User: The target is a DUF4351 domain-containing protein from Cyanophyceae: MRESVIYQDILQKGIAQGLAQGLAQGLAQGFAQGEKQGEVAVILRQLHRFCGPINLEIESRIQSLSKPQLEELSKALLDFTKLADLQQWLDSH

The starting antibody Fv is: VH: EVQLVQSGAEVKKPGASVKVSCKASGYTLTSFVAHWVRQAPGQGLEWIGGIDLFYDETFYRRKFQGRVTMTADTSTSTVYMELSSLRSEDTAVYYCARPDVSLDTYQMYWGQGTLVTVSS VL: DVQVTQSPSSLSASVGDRVTITCRSSQSLYRQYIGNRLSWYLHKPGKAPQLLIYEASTRASGVPDRFSGSGSGTDFTLTISSLQPEDFATYYCQQDYEYPYTFGQGTKVEIK

Computed backbone of the complex, before any changes:
Amino acid sequence: MRESVIYQDILQKGIAQGLAQGLAQGLAQGFAQGEKQGEVAVILRQLHRFCGPINLEIESRIQSLSKPQLEELSKALLDFTKLADLQQWLDSH
Amino acid sequence: EVQLVQSGAEVKKPGASVKVSCKASGYTLTSFVAHWVRQAPGQGLEWIGGIDLFYDETFYRRKFQGRVTMTADTSTSTVYMELSSLRSEDTAVYYCARPDVSLDTYQMYWGQGTLVTVSS
Amino acid sequence: DVQVTQSPSSLSASVGDRVTITCRSSQSLYRQYIGNRLSWYLHKPGKAPQLLIYEASTRASGVPDRFSGSGSGTDFTLTISSLQPEDFATYYCQQDYEYPYTFGQGTKVEIK
């Protein structure tokens, strides 16, 4: 039981680190360009690659976020493990 | 580098079930998604379905709906595909595949394949 | 469901030839911000499939420059600019626009 919980934590951190590394590099390029559209594209591309096809409602919601909110989302994504986490974050922002 | 190691070849009779495993080795960058693809002799690649740990859902091609079950054991980094009510047409090499998304590149890791033979 | 259809189903070519394979989708594969959701794979018997092109035109890591992808919307093309001995294989397009994912029926490239 404890060993399984520790393994789950290590596995989740590995997935989160991969997502974080891809987002960090892509967002640095988008922020360097100073354009919201680039930041949206990076987030959606990484979500699609890591999480599978994102429905159009969620895509539309993400593209409507402000630049500060996109930055906050990129940080919050490190803790997400399921769709409900993303949905709840979007609902409260 | 991620390696996906699948369980060994199986010989089954019609009407039986088969469960193929696919284990990711090491602690590596992987996506939430795993796919199963098969190739029957003389046929093309056929997507069977996928398990998406982010959605906590499975997605199956309609022709397999009701006969396939995909599961994951995250404690061992292993995904499974079980195909029931086997027919001779299910004889194929079965592959697991998982996207790896790191840095600014995209890659697909594939298992070595598992031959499932269905014969009377 | 989204269907993708390849043409031709097979072709014969010599080393050094330029080879072109097309893929048509039953609907547009374009998604705003994330591009055209089409991949190209190479597959040889006894080997796992190999990703060549993703997002219609981006080469996967380690794929030689002779492979290129083009097209948008519903019409896509894989081009091999100068066929090499190792390129005799079956090629597949595959959409990841939505579940269920689908492969084309394949194009077998054979030595003339």

Where do they meet?

Expert: The heavy chain covers target residues R49 to P53 and T81 to L86, while the light chain lies mainly along the helices bearing H48 and E59. Binder residues carry H: or L: and are numbered sequentially along each chain; target residues have no prefix. All structures and outcomes here are computed, not measured. Each variant is compared with the reference, the best design so far.

User: With L:R31N, would the binder hold on more firmly?

Expert: No, it is predicted to hold about as firmly, so the reference stays. In CDR-L1, arginine forms a salt bridge with E59 and a hydrogen bond to the I54 backbone. Asparagine just hydrogen-bonds to E59, suggesting the charge is dispensable.

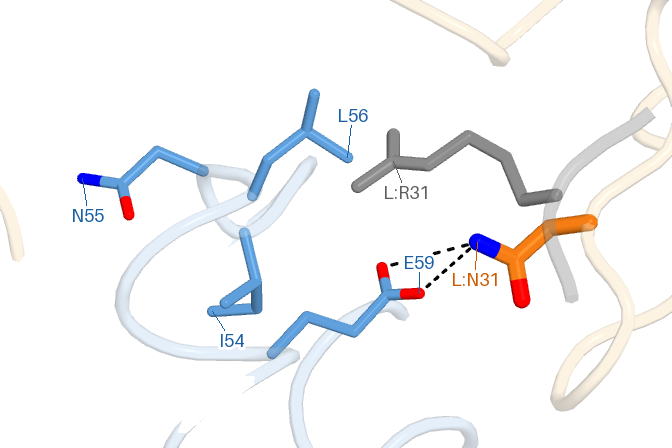
L:R31N near I54 and E59, with the old side chain gray, the new one orange and target residues blue. The close-ups each come from a single predicted structure, whose polar contacts are dashed; the discussion ignores those that don't recur across predictions.

User: Does H:F32L do anything to binding?

Expert: Not really, it's predicted to be neutral and isn't kept. Leucine in CDR-H1 retains the I15 contact and backbone bond to F50, but loses the ring's packing against F50, C51 and T81, which apparently adds little.

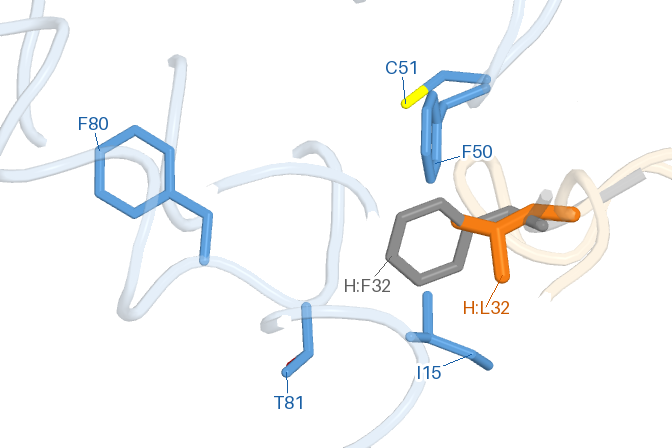
H:F32L beside I15, F50, C51 and T81.

User: Is H:V33Q an upgrade over the reference?

Expert: No, it's a predicted sideways move, so valine stays. Glutamine still touches C51, adding F50 and hydrogen bonds to the H48 and R49 backbones. Neighboring H:F32 loses I15 and C51, perhaps cancelling the gain.

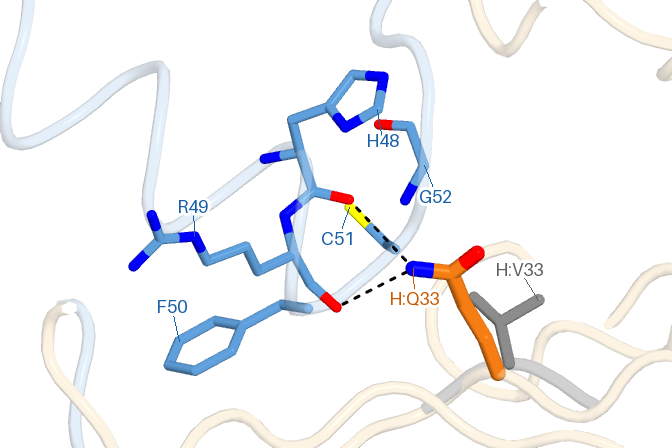
H:V33Q beside H48, R49, F50 and C51.

User: Would H:F54P give a firmer hold?

Expert: No, the predicted hold is weaker, and the edit is dropped. This CDR-H2 phenylalanine nestles among C51, T81, K82, L83 and L86, bonding backbone to backbone with L83. Proline lacks both the aromatic ring and a backbone NH. Either could matter, but the variant cannot be placed reliably.

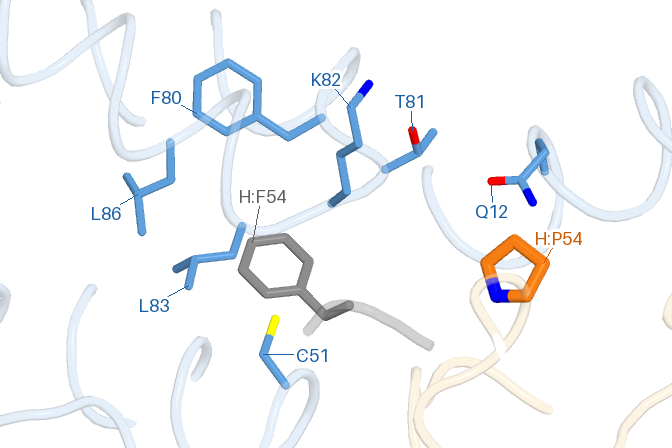
H:F54P laid onto the reference pose, near C51, T81 and L83.

User: Does H:L29Q + H:S31V + H:F54D affect binding?

Expert: Yes, it greatly weakens predicted binding and is discarded. In the reference, H:L29 grazes G14 and H:S31 rests against F50; the variant's contacts are uncertain. Putting a charge in H:F54's largely hydrophobic site is plausibly costly, though no edit is isolated.

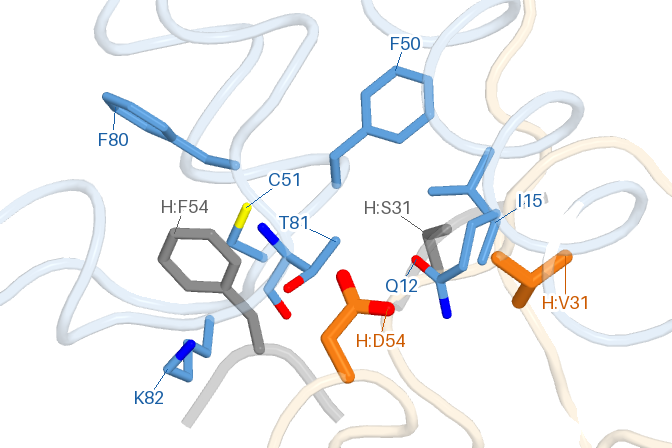
H:F54D and H:S31V laid onto the reference pose, near F50, C51 and T81.

User: Is H:Y55F an upgrade?

Expert: Yes, it's a predicted upgrade and becomes the reference. Tyrosine touches L83 and hydrogen-bonds to the P53 backbone. Without the hydroxyl, the ring settles among L47, C51, F80, K82, L83 and L86. That burial probably outweighs the lost bond and the contacts that H:F32 and H:F54 give up, including those with T81.

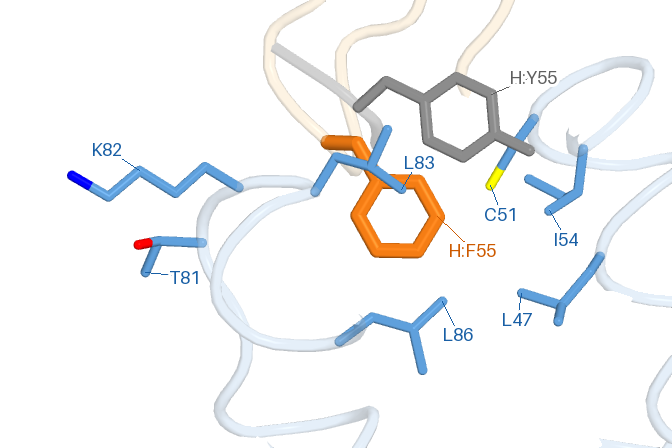
H:Y55F near L47, C51, L83 and L86, with the old binder laid onto the new pose.

User: Would H:F55Y + H:S102T + H:L103Y tighten the hold?

Expert: No, it loosens the modelled hold and isn't kept. H:Y55 returns to P53, giving up most of phenylalanine's packing, which may explain the loss. However, CDR-H3 changes too: H:T102 loses a faint R49 contact, and H:Y103 meets Q25 and Q46 where leucine meets Q21 and R49.

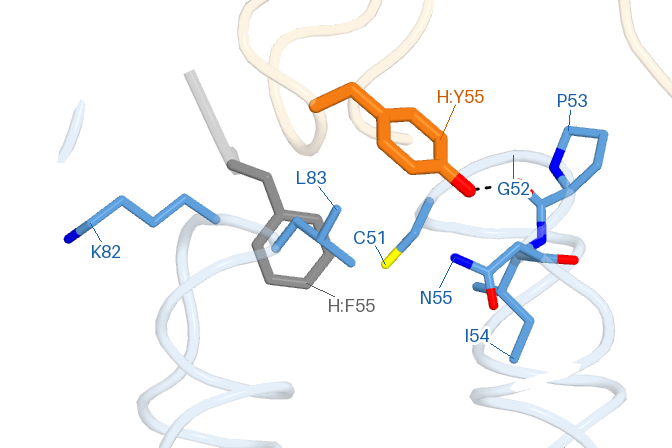
H:F55Y beside P53, I54 and L83.

User: Does H:S31T + H:F54T + H:F55I change anything?

Expert: Yes, predicted binding is far weaker, so the reference stands. No trustworthy pose emerges. Besides altering H:S31 next to F50, the variant replaces both rings around C51 with smaller, branched side chains, which probably cover that surface poorly.

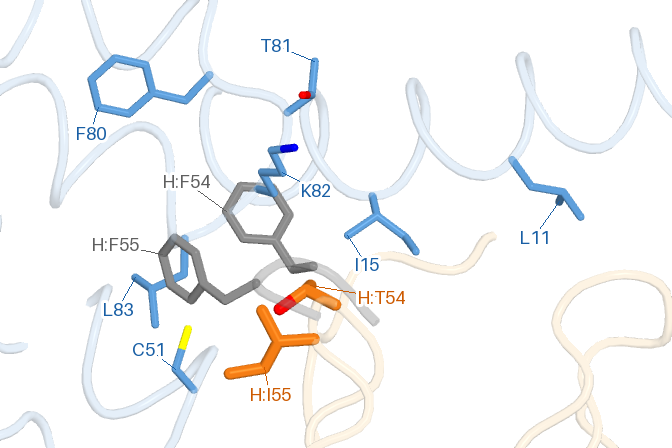
H:F55I and H:F54T near C51, F80 and L83.

User: Is H:D52N an upgrade?

Expert: No, it's a predicted downgrade and is set aside. Aspartate in CDR-H2 rests against C51, whereas asparagine hydrogen-bonds to its backbone. Meanwhile H:F55 loses L47, C51 and K82, suggesting that the new bond competes with seating that ring.

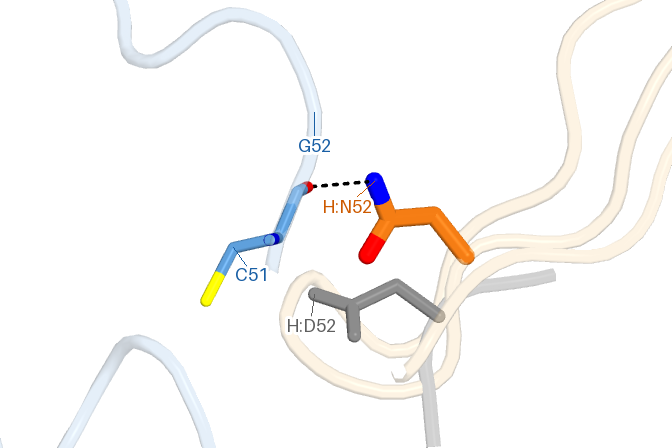
H:D52N beside C51 and G52.

User: With H:D52N + H:F55Y + L:R37L, would the binder hold more firmly?

Expert: Yes, more firmly in the prediction, and this becomes the reference. The pose shifts: H:N52 bonds to the C51 backbone, H:Y55 trades broad packing for a bond to the P53 backbone, and H:F32 and H:F54 regain T81. L:L37 keeps arginine's packing against H48 without its hydrogen bond. Asparagine may suit H:Y55 better than H:F55, but the light-chain edit could also account for the gain.

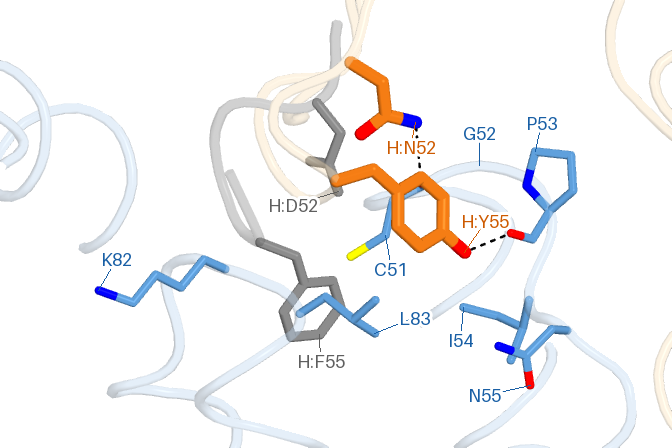
H:F55Y and H:D52N near C51, P53 and L83.

User: Does H:F54I + H:V101Y + L:L37H alter binding?

Expert: Yes, it sharply weakens predicted binding and is dropped. In a shifted pose, H:I54 touches only I10, abandoning the site around L83. H:Y101 keeps R49 but loses F50, while L:H37 adds a hydrogen bond to H48. Losing the ring is a likely cause, though not an isolated one.

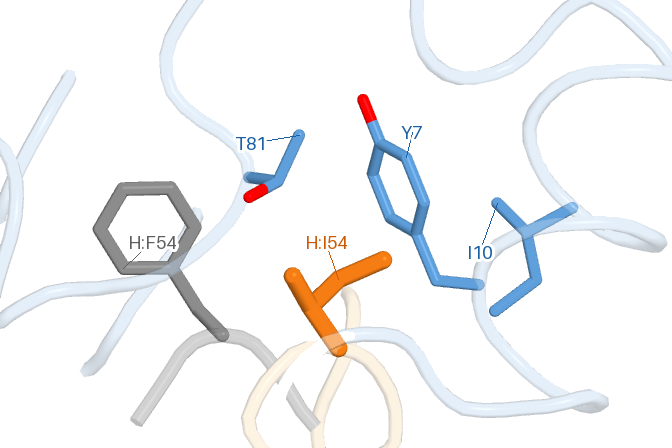
H:F54I near Y7, I10 and T81, with the old binder laid onto the new pose.

User: Is H:T30H an upgrade?

Expert: No, it's computed as a sideways move and isn't kept. Threonine in CDR-H1 brushes G14 and F50; histidine lies against G14, probably too small a contact to matter.

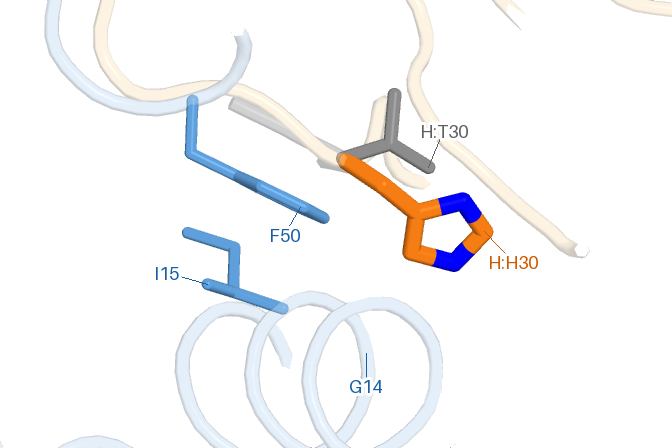
H:T30H beside G14, I15 and F50.

User: Would L:Q32E make the hold firmer?

Expert: No, the expected hold is about the same, and glutamine stays. It skims E59, while glutamate skims L44 and Q63, so the position seems peripheral. L:Y33 loses its Q63 hydrogen bond and L:I34 its H48 contact without evident cost.

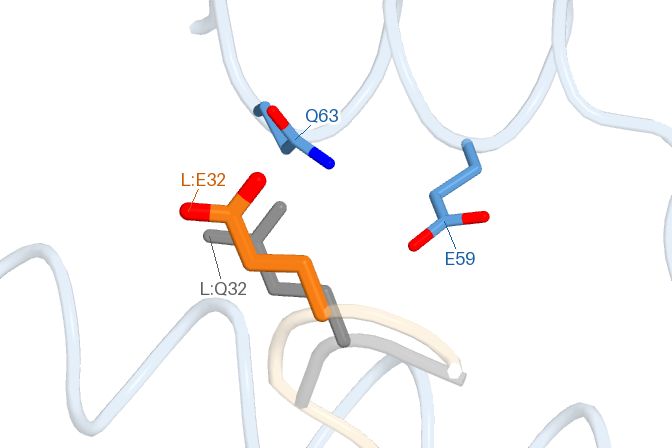
L:Q32E near E59 and Q63.

User: Does H:N52S + H:F54M + L:Y33D do anything?

Expert: Yes, predicted binding falls steeply, so none is carried forward. The pose moves, H:S52 loses the C51 bond, and H:M54 retains only C51 and L83. L:D33 keeps V40, A41 and a bond to Q63, but loses tyrosine's contacts with Q37, L44 and R45. Thinner packing by both chains may be responsible.

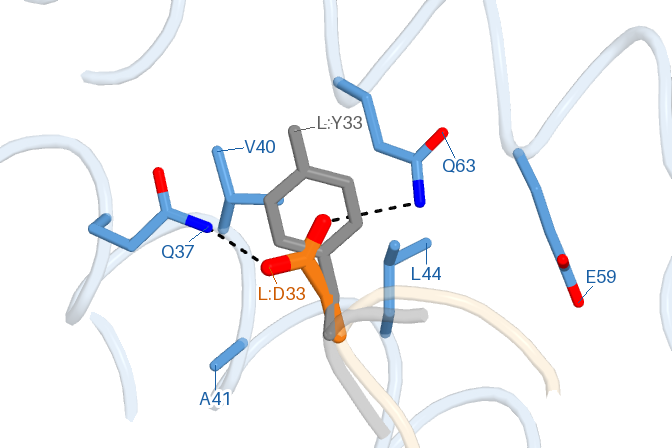
L:Y33D among Q37, V40, A41, L44 and Q63.

User: Is H:D104N an upgrade?

Expert: No, it's a sideways move in the model, leaving the reference unchanged. This CDR-H3 aspartate hardly reaches Q25 and R49, and asparagine makes no lasting contact, so there seems little to lose.

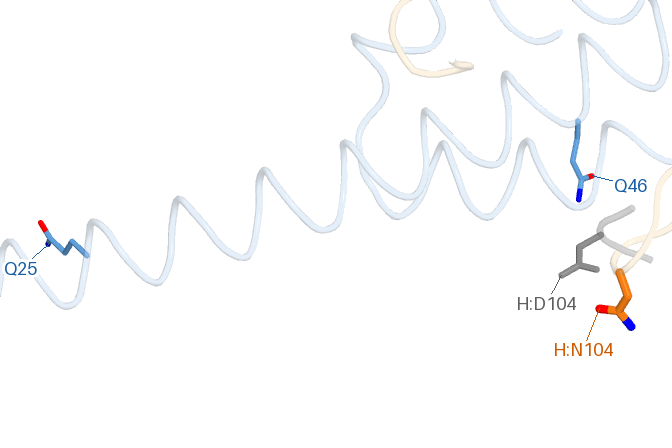
H:D104N near Q25 and Q46.

User: Would H:S31N + H:F32P + H:Y55E hold the target more firmly?

Expert: No, far less firmly by prediction, and it is rejected. H:N31 only grazes F50. H:P32 touches F50 but loses the backbone bond to it, along with packing against L11, I15, C51 and T81. H:E55 keeps L83 but loses P53. Together these losses presumably outweigh a new salt bridge between H:D56 and K82.

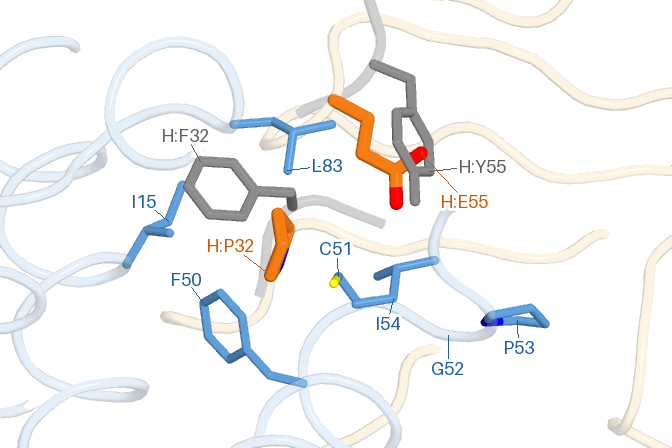
H:F32P and H:Y55E near F50, C51, P53 and L83.

User: Which design comes out best overall?

Expert: The variant from H:D52N + H:F55Y + L:R37L, which differs from the start only by H:D52N + L:R37L. Its predicted binding is far better than the start's, with moderate confidence in the interface: VH: EVQLVQSGAEVKKPGASVKVSCKASGYTLTSFVAHWVRQAPGQGLEWIGGINLFYDETFYRRKFQGRVTMTADTSTSTVYMELSSLRSEDTAVYYCARPDVSLDTYQMYWGQGTLVTVSS VL: DVQVTQSPSSLSASVGDRVTITCRSSQSLYRQYIGNLLSWYLHKPGKAPQLLIYEASTRASGVPDRFSGSGSGTDFTLTISSLQPEDFATYYCQQDYEYPYTFGQGTKVEIK

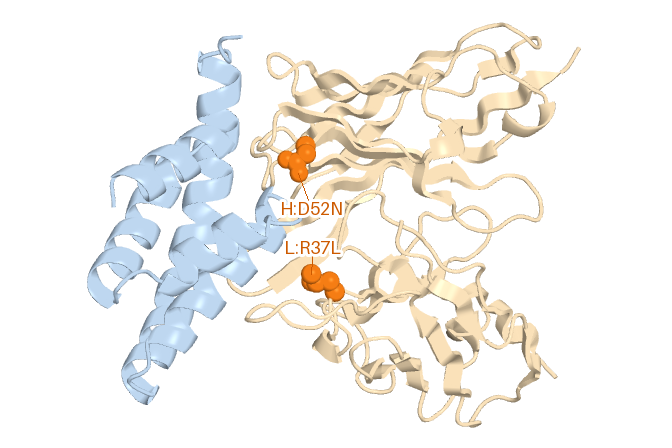
The final complex, with the target pale blue, the binder pale orange and side chains that differ from the start as orange spheres.

User: What does this target want from a binder?

Expert: The predictions favor an aromatic ring at H:F54 against C51, L83 and L86, surrounded by hydrogen bonds to the target's backbone: H:F32 to F50, H:N52 to C51 and H:Y55 to P53. Leucine can stand in for H:F32 in the starting design. Combinations matter: H:F55 is favored beside H:D52, while H:N52 is favored together with H:Y55 and a hydrophobic L:L37 against H48.

The best model also lays the L:Y33 ring against V40, A41 and L44, and pairs acidic L:E55 with R49, though neither is tested alone. Edits at the rim change little. The predictions disfavor proline in place of H:F54, and combinations that strip away interface rings for smaller, charged or backbone-restricting residues.